The site on the bacterial protein YjdM poses a mixed chemical problem. Glutamates and an aspartate lie among tyrosines, a proline and a valine on short strands and loops, so an antibody has to cover nonpolar surface while accommodating carboxylates that are costly to take out of water.

Target: MKPLPNCPKCNSEYTYEDGSILVCPECAHEWSLVAEAEQVEEEKVVKDANGSILKDGDAVTVIKDLKVKGSSSTLKIGTKVKSIRLVEGDHDIDCKIDGFGPMKLKSEFVKKA

Starting Fv: VH: QVQLQESGPGLVKPSETLSLTCTVSGFSVSSGQWHWVRQAPGKGLEWLGVIRKGGRTNYNTPFTSRLTISVDTSKNQFSLKLSSVTAADTAVYYCARSDSLAFDHWGQGTLVTVSS VL: EIVLTQSPDFQSVTPKEKVTITCRASQSINKWLHWYQQKPDQSPKLLIKHVSELESGIPSRFSGSGSGTDFTLTINSLEAEDAATYYCQQFTRAPITFGQGTKLEIK

Predicted structure:
């Protein structure tokens, strides 16, 4: 049987189920397992090529040669990106790369450093 | 040390309301979880319900329409009202405290007989 | 609702023998499984909480074990004072439920 979660307010382990909610008698906090699952699903989750979760500020490494639009230069495999910012769109990583300036990458072409 | 003591009438007529009070000493009734449990003569223990911090209650399914558990913080008491009683409600009634999800303190129990 | 079924319902026992009482849950439960002793005309008394944790003041001849759906109360070397009815109880999921009880008597 999967253990019940600790109280998110006071971290007490003495939690029990009451219908669709969990109860912490120590601090009187009540919460829903369904709402916790929905909250996790609502978070934007961006993963690198290996399935690792990416967050703002992470460092990544480019895993294949990428052609840069408007440039004769190629972004080589192994190029390190010091800090990323997650953005909306087809290219979900915003960053700045020495020698190339600001650019956007797809998370499927990087791995977390 | 925590002590619980049930009080109330030992005889109740059918169709009337059974009313009991549990007096708590050595602990504030406004903290913790407070339960009513009953035991029909020669039978096992049956959980009736709980009142917890904030006045929130949970009742065992057969009793949801007849049972009210309440607290009086000025007297450090909690109470049971069970409406529309029948002979099947004849039992020893216990009040109890839970801590760490176990019933660590019990009152001495009071027999309530439902009879004409 | 989680139904707890104890076995046996009744047992006549000889002092100094080992006694085993079982409690089977209708659904898998966590460690919020407890054992109570009730002597005639007395309130229940907590013996063991959280499957195996002996309550303060309870003799070490009492022990508890189990997980999932199967739980056991053991009395090593029964004493005459252990004649009582024993109940298991779960607090994993409301409504809170008790087993039907196991009565031990001395031969």
């Amino acid at each position: 049987m999967k253990p019940l979660p600790n109280c998110p307010k006071c971290n007490s382990e003495y939690t029990y189920e009451d219908g669709s909610i969990l109860v912490c008698p120590e601090c009187a906090h009540e919460w829903s397992l369904v709402a916790e699952a929905e909250q996790v699903e609502e978070e934007k989750v961006v993963k690198d090529a290996n399935g690792s979760i990416l967050k703002d500020g992470d460092a990544v490494t480019v895993i294949k040669d990428l052609k840069v639009k408007g440039s004769s230069s190629t972004l080589k495999i192994g190029t390190k990106v010091k800090s990323i910012r997650l953005v909306e769109g087809d290219h979900d990583i915003d960053c700045k790369i020495d020698g190339f300036g600001p650019m956007k990458l797809k998370s499927e072409f990087v791995k977390k450093a | 040390q925590v002590q619980l003591q049930e009080s109330g009438p030992g005889l109740v007529k059918p169709s009337e309301t059974l009313s009991l009070t549990c007096t708590v000493s050595g602990f504030s009734v406004s903290s913790g979880q407070w339960h009513w449990v009953r035991q029909a003569p020669g039978k096992g223990l049956e959980w009736l319900g709980v009142i917890r911090k904030g006045g929130r209650t949970n009742y065992n399914t057969p009793f949801t329409s007849r049972l009210t558990i309440s607290v009086d913080t000025s007297k450090n008491q909690f109470s049971l009202k069970l409406s529309s009683v029948t002979a099947a409600d004849t039992a020893v009634y216990y009040c109890a405290r839970s801590d760490s999800l176990a019933f660590d303190h019990w009152g001495q129990g009071t027999l309530v007989t439902v009879s004409s | 609702e989680i139904v707890l079924t104890q076995s046996p319902d009744f047992q006549s026992v000889t002092p100094k023998e080992k006694v085993t009482i079982t409690c089977r849950a209708s659904q898998s439960i966590n460690k919020w499984l407890h054992w109570y002793q009730q002597k005639p005309d007395q309130s229940p008394k907590l013996l063991i909480k959280h499957v195996s944790e002996l309550e303060s003041g309870i003799p070490s001849r009492f022990s508890g074990s189990g997980s999932g759906t199967d739980f056991t109360l053991t009395i090593n070397s029964l004493e005459a004072e252990d004649a009582a009815t024993y109940y298991c109880q779960q607090f994993t999921r409301a409504p809170i439920t008790f087993g039907q009880g196991t009565k031990l008597e001395i031969k």

The structures here are computed, as is every judgment of whether a mutation helps, harms or preserves binding; nothing is measured. Numbering runs sequentially along each chain, without an antibody scheme. Antibody residues are labelled heavy or light, and unlabelled residues are the target's.

In the starting model, heavy L101 and light W32 meet the stretch around Y14, the light CDR3 backbone hydrogen-bonds to that of E17, and basic side chains pair with E13, E17 and E30.

## Design 1: light F91M

Light F91M leaves predicted binding about where it was. Methionine rests against Y16 as the phenylalanine does, which suggests that this contact needs no aromatic ring. The starting Fv remains the current lead.

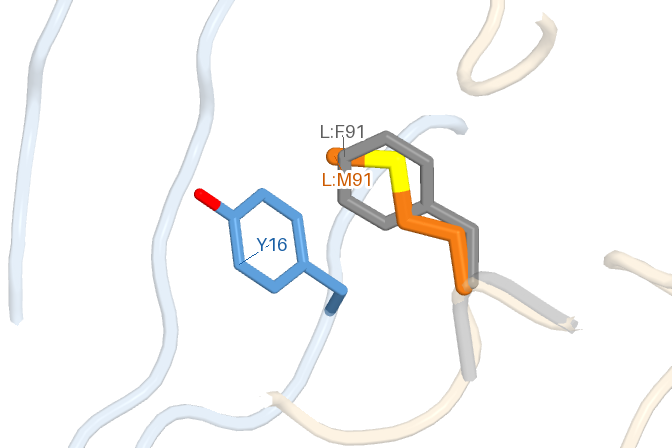
Light F91M beside target Y16, with the old side chain in gray, the new one in orange and the target in blue. In every panel, a dashed line is a polar contact in that particular model; the text goes by what most predictions agree on, which may be fewer bonds.

## Design 2: light K31N and A94L

Together, light K31N and A94L are predicted to improve binding, and both enter the current lead. The asparagine gives up the salt bridge to E13 and finds no lasting partner. The leucine keeps the backbone hydrogen bond to E17 and the packing against D18, and also reaches Y16. Covering more of that tyrosine may outweigh the lost ion pair, although neither mutation is tested alone.

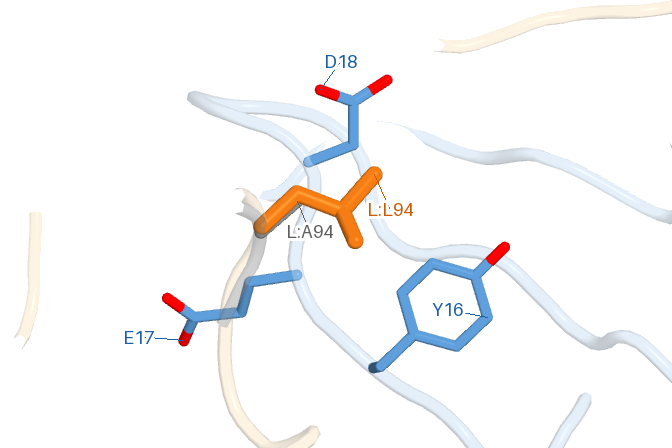
Light A94L with target Y16, E17 and D18.

## Design 3: heavy S100K

The calculation favors heavy S100K, which is carried forward. Serine and lysine both lie against Y14, so the contacts offer no clear explanation. The longer chain may cover the ring better, or its positive charge may ease the repulsion between heavy D99 and E26.

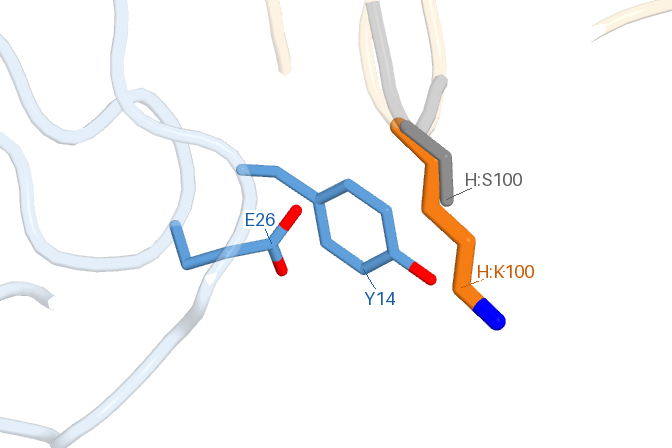
Heavy S100K with target Y14 and E26.

## Design 4: heavy R52H and L101A

Combining heavy R52H with heavy L101A gives a design far inferior by the score, and both are dropped. In the current lead, the arginine hydrogen-bonds to Y16 and pairs with E30, while the leucine sits against Y14, Y16 and P25. The variant cannot be placed reliably on the target, so its contacts are unknown. Alanine would plausibly leave that nonpolar patch underfilled, but the two effects cannot be separated here.

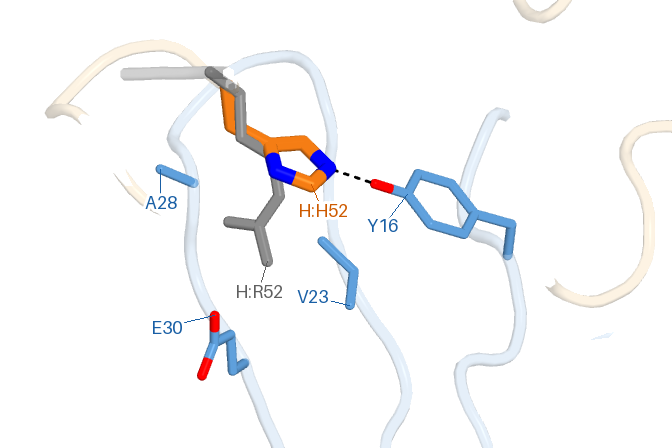
Heavy R52H with target Y16, V23, A28 and E30.

## Design 5: heavy Q33E and R52V

With heavy Q33E and R52V, computed binding is essentially unchanged, and the current lead stands. Valine loses the E30 salt bridge and the Y16 hydrogen bond, only grazing the tyrosine. The glutamate still lies against P25 but hydrogen-bonds to Y16 instead of the proline backbone, and heavy K53 trades contact with A28 for a hydrogen bond to the E26 backbone. Heavy R52 thus seems replaceable, at least in this company, which points suspicion at heavy L101A in design 4.

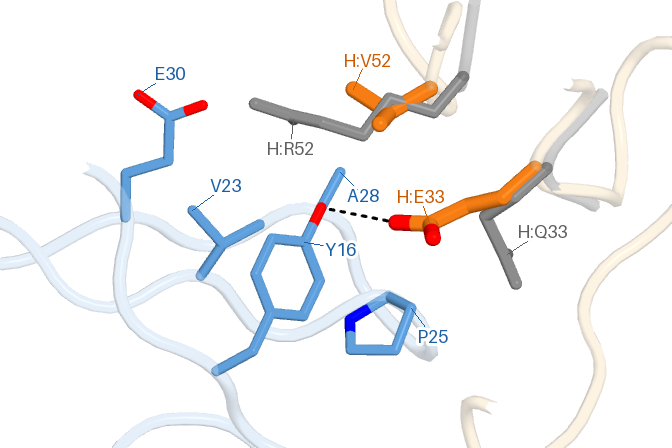
Heavy R52V and Q33E with target Y16, V23, P25, A28 and E30.

## Design 6: heavy L101A and light W32F

Heavy L101A with light W32F is expected to be a much weaker binder and is set aside. No trustworthy model of the complex emerges. Besides shortening the leucine, the pair removes an indole that lies against E13 and Y14, at a position that hydrogen-bonds to the T15 backbone. Both designs containing heavy L101A fare very badly, which implicates it without isolating it.

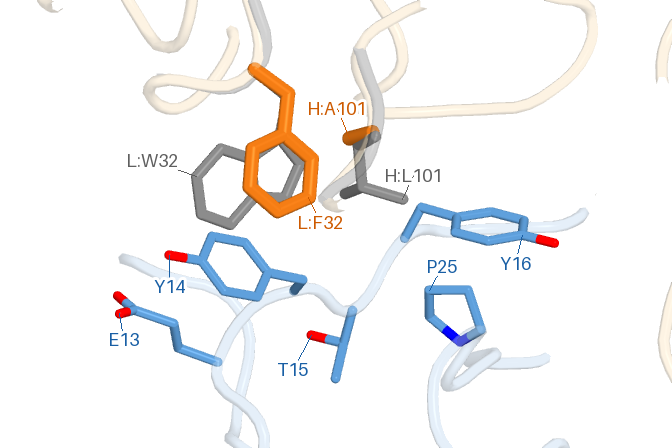
Light W32F and heavy L101A, laid onto the earlier design's pose, with target E13, Y14, T15, Y16 and P25.

## Design 7: heavy L101M

On its own, heavy L101M is predicted to impair binding, so leucine stays. Methionine holds Y14 and Y16 but misses P25. Heavy Q33 also loses its hydrogen bond to the P25 backbone, and light W32 its contact with E13. Hydrophobicity alone appears insufficient; leucine's branched shape probably fits this patch better.

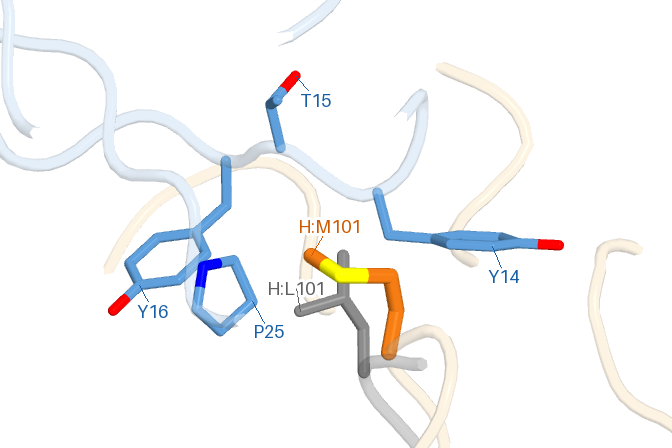
Heavy L101M with target Y14, T15, Y16 and P25.

## Design 8: heavy Q33S and light W32F

The pairing of heavy Q33S and light W32F is disfavored by the calculation and is not kept. Serine scarcely reaches P25 and loses the hydrogen bond to its backbone, while heavy K53 leaves A28. Phenylalanine retains Y14 but loses E13 and the T15 hydrogen bond, as one would expect of a ring with no donor. Either mutation could account for the decline.

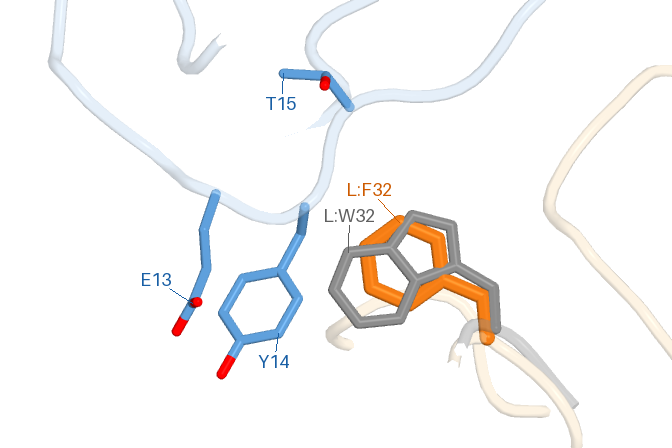
Light W32F with target E13, Y14 and T15.

## Design 9: light T92A

By the score, light T92A is far inferior to the current lead. The backbone hydrogen bond with E17 survives, but packing against M1 disappears. That seems a small loss for so large a penalty. The β-branched threonine may also help hold the loop in shape, though the contacts do not show this.

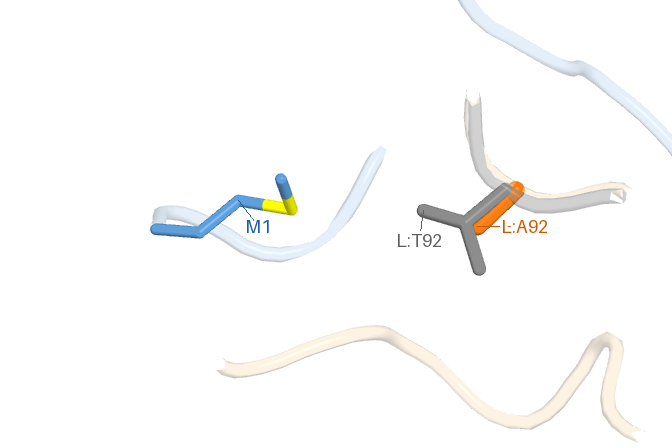
Light T92A with target M1.

## Design 10: heavy R56S

Heavy R56S makes no appreciable difference to predicted binding and is not adopted. A serine hydrogen bond to E30 replaces the arginine's packing and salt bridge. Meanwhile heavy R52 gains a salt bridge with D18, and heavy Q33 switches its hydrogen bond from P25 to Y16. These rearrangements may compensate, or the original ion pair may be worth little.

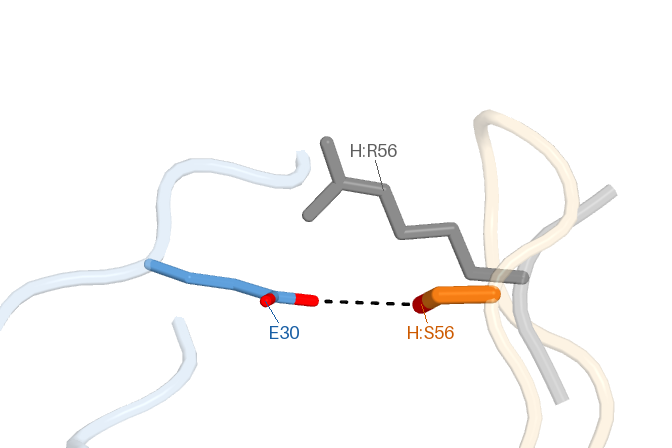
Heavy R56S with target E30.

## Design 11: heavy K100W

Heavy K100W is predicted to impair binding severely, and lysine is retained. Whereas the lysine lies along Y14, the tryptophan variant has no dependable placement on the target. Since both serine and lysine are accommodated here, the rigid indole may simply be too bulky, and the lost charge could add to the cost.

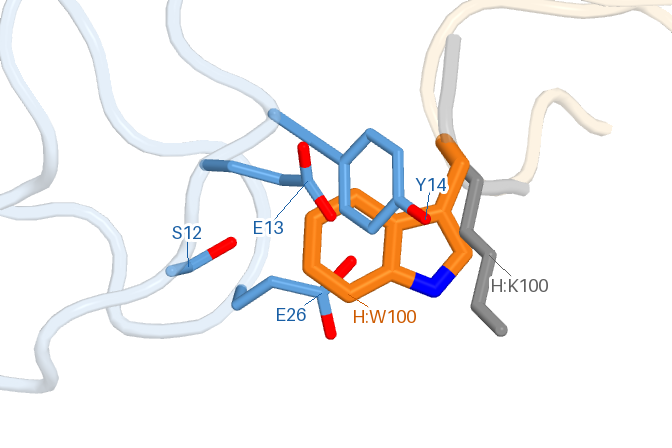
Heavy K100W, laid onto the earlier design's pose, with target S12, E13, Y14 and E26.

## Design 12: light R93G

Light R93G yields what is expected to be a weaker binder, so the current lead is unchanged. Arginine packs against E17 and forms a salt bridge with it; glycine only brushes Y16 and E17. Heavy Q33 and R52 rearrange their polar contacts toward Y16 and D18, respectively, without rescuing the design. The lost ion pair and a more flexible loop are both plausible causes.

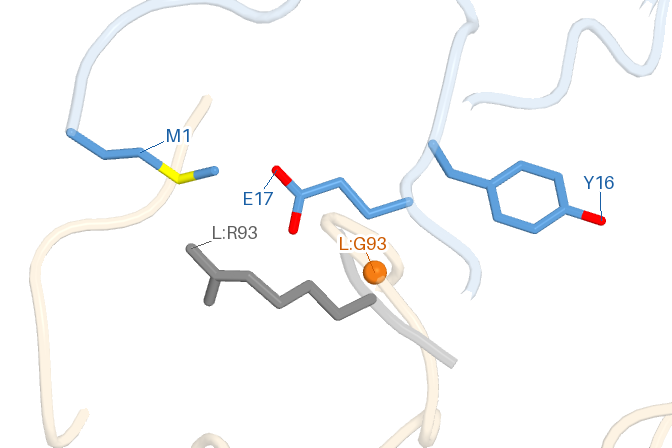
Light R93G with target M1, Y16 and E17.

## Design 13: heavy G32A

Heavy G32A is superior by the score and joins the current lead. Neither glycine nor alanine makes lasting contact with the target, so the effect is presumably indirect. Next door, heavy Q33 now packs against Y16 and hydrogen-bonds to it instead of P25, while heavy R52 loses its own bond to Y16. Heavy K53 moves from A28 to a hydrogen bond with the E26 backbone. Alanine may restrict the loop to a useful conformation.

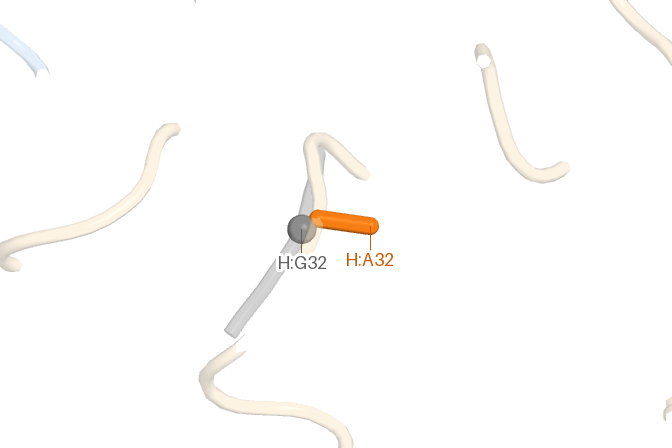
Heavy G32A, with no target residue near enough to be drawn.

## Design 14: heavy Q33W

The calculation strongly disfavors heavy Q33W, and glutamine stays. Tryptophan contacts V23 as well as Y16 and P25, but the hydrogen bond to Y16 is gone. Heavy R52 also loses its packing against V23, and heavy K53 against E26. The large ring probably gains its surface by crowding out its neighbors.

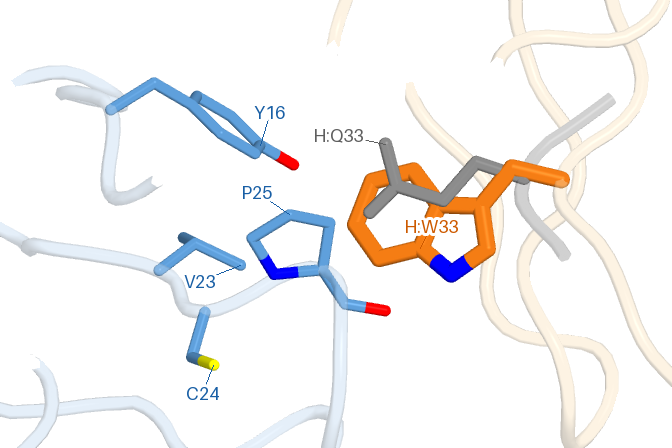
Heavy Q33W with target Y16, V23, C24 and P25.

## Design 15: light L94I

Light L94I comes out level with the current lead in the calculation, so leucine is kept. Isoleucine preserves the packing against Y16 and D18 and the backbone hydrogen bond to E17. Where the side chain branches seems to matter little here.

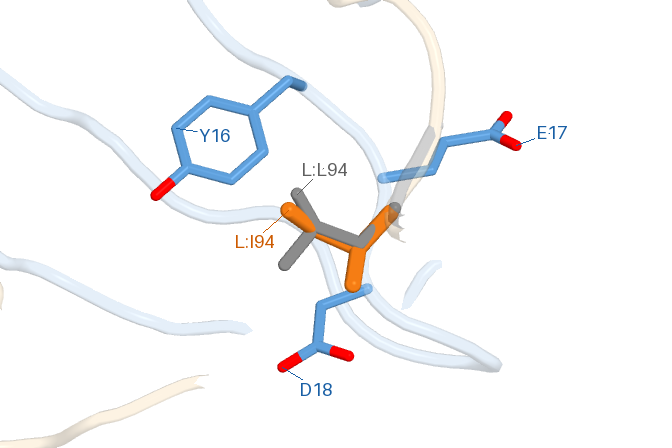
Light L94I with target Y16, E17 and D18.

## Design 16: light W32Y and R93K

With light W32Y and R93K, the Fv is expected to be a far weaker binder, and neither is carried forward. Tyrosine keeps Y14 and hydrogen-bonds to the E13 and T15 backbones, but no longer packs against E13. Lysine touches E17 without forming the salt bridge. These conservative swaps may sacrifice the indole's breadth and the guanidinium's reach, although their shares of the loss are unknown.

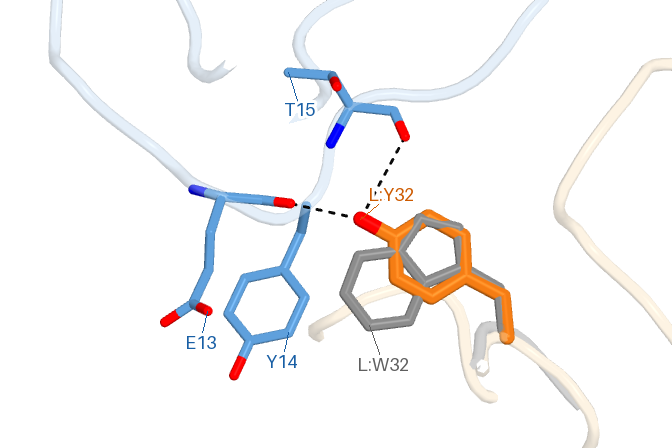
Light W32Y with target E13, Y14 and T15.

## The resulting Fv

The best overall is design 13, which carries light K31N and A94L with heavy S100K and G32A. It is far superior to the start by the score, and its interface is modelled with confidence.

Final Fv: VH: QVQLQESGPGLVKPSETLSLTCTVSGFSVSSAQWHWVRQAPGKGLEWLGVIRKGGRTNYNTPFTSRLTISVDTSKNQFSLKLSSVTAADTAVYYCARSDKLAFDHWGQGTLVTVSS VL: EIVLTQSPDFQSVTPKEKVTITCRASQSINNWLHWYQQKPDQSPKLLIKHVSELESGIPSRFSGSGSGTDFTLTINSLEAEDAATYYCQQFTRLPITFGQGTKLEIK

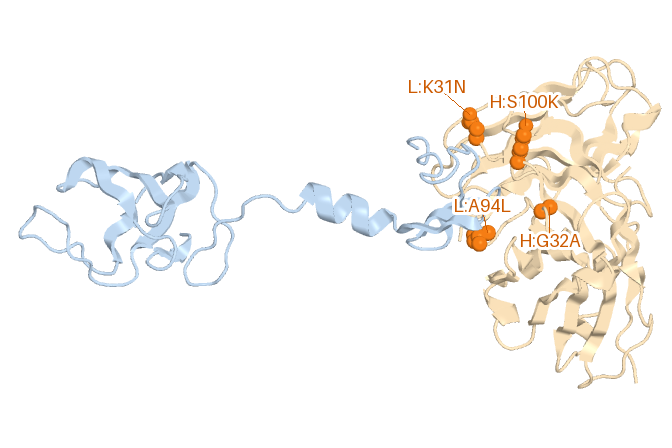
The whole final complex, with the target in pale blue, the antibody in pale orange and side chains that differ from the start as orange spheres.

## What the site asks of a binder

The predictions favor closely fitted cover over Y14, Y16 and P25. That means leucine at heavy 101, in preference to methionine or alanine, and probably tryptophan at light 32, although it is only ever replaced alongside another mutation. Light 91 accepts phenylalanine or methionine, and light 94 leucine or isoleucine. Heavy 33 appears best served by a medium-sized polar side chain that can hydrogen-bond to Y16 or the P25 backbone, with alanine beside it at heavy 32.

Toward M1 and E17, the calculation favors threonine at light 92 and arginine at light 93. Basic residues appear to pay selectively: lysine is preferred at heavy 100, whereas the salt bridges from light 31, heavy 52 and heavy 56 can each be given up in the settings tried. The predictions argue against tryptophan at heavy 33 or 100, and against trimming the side chains at heavy 101, light 92 or light 93.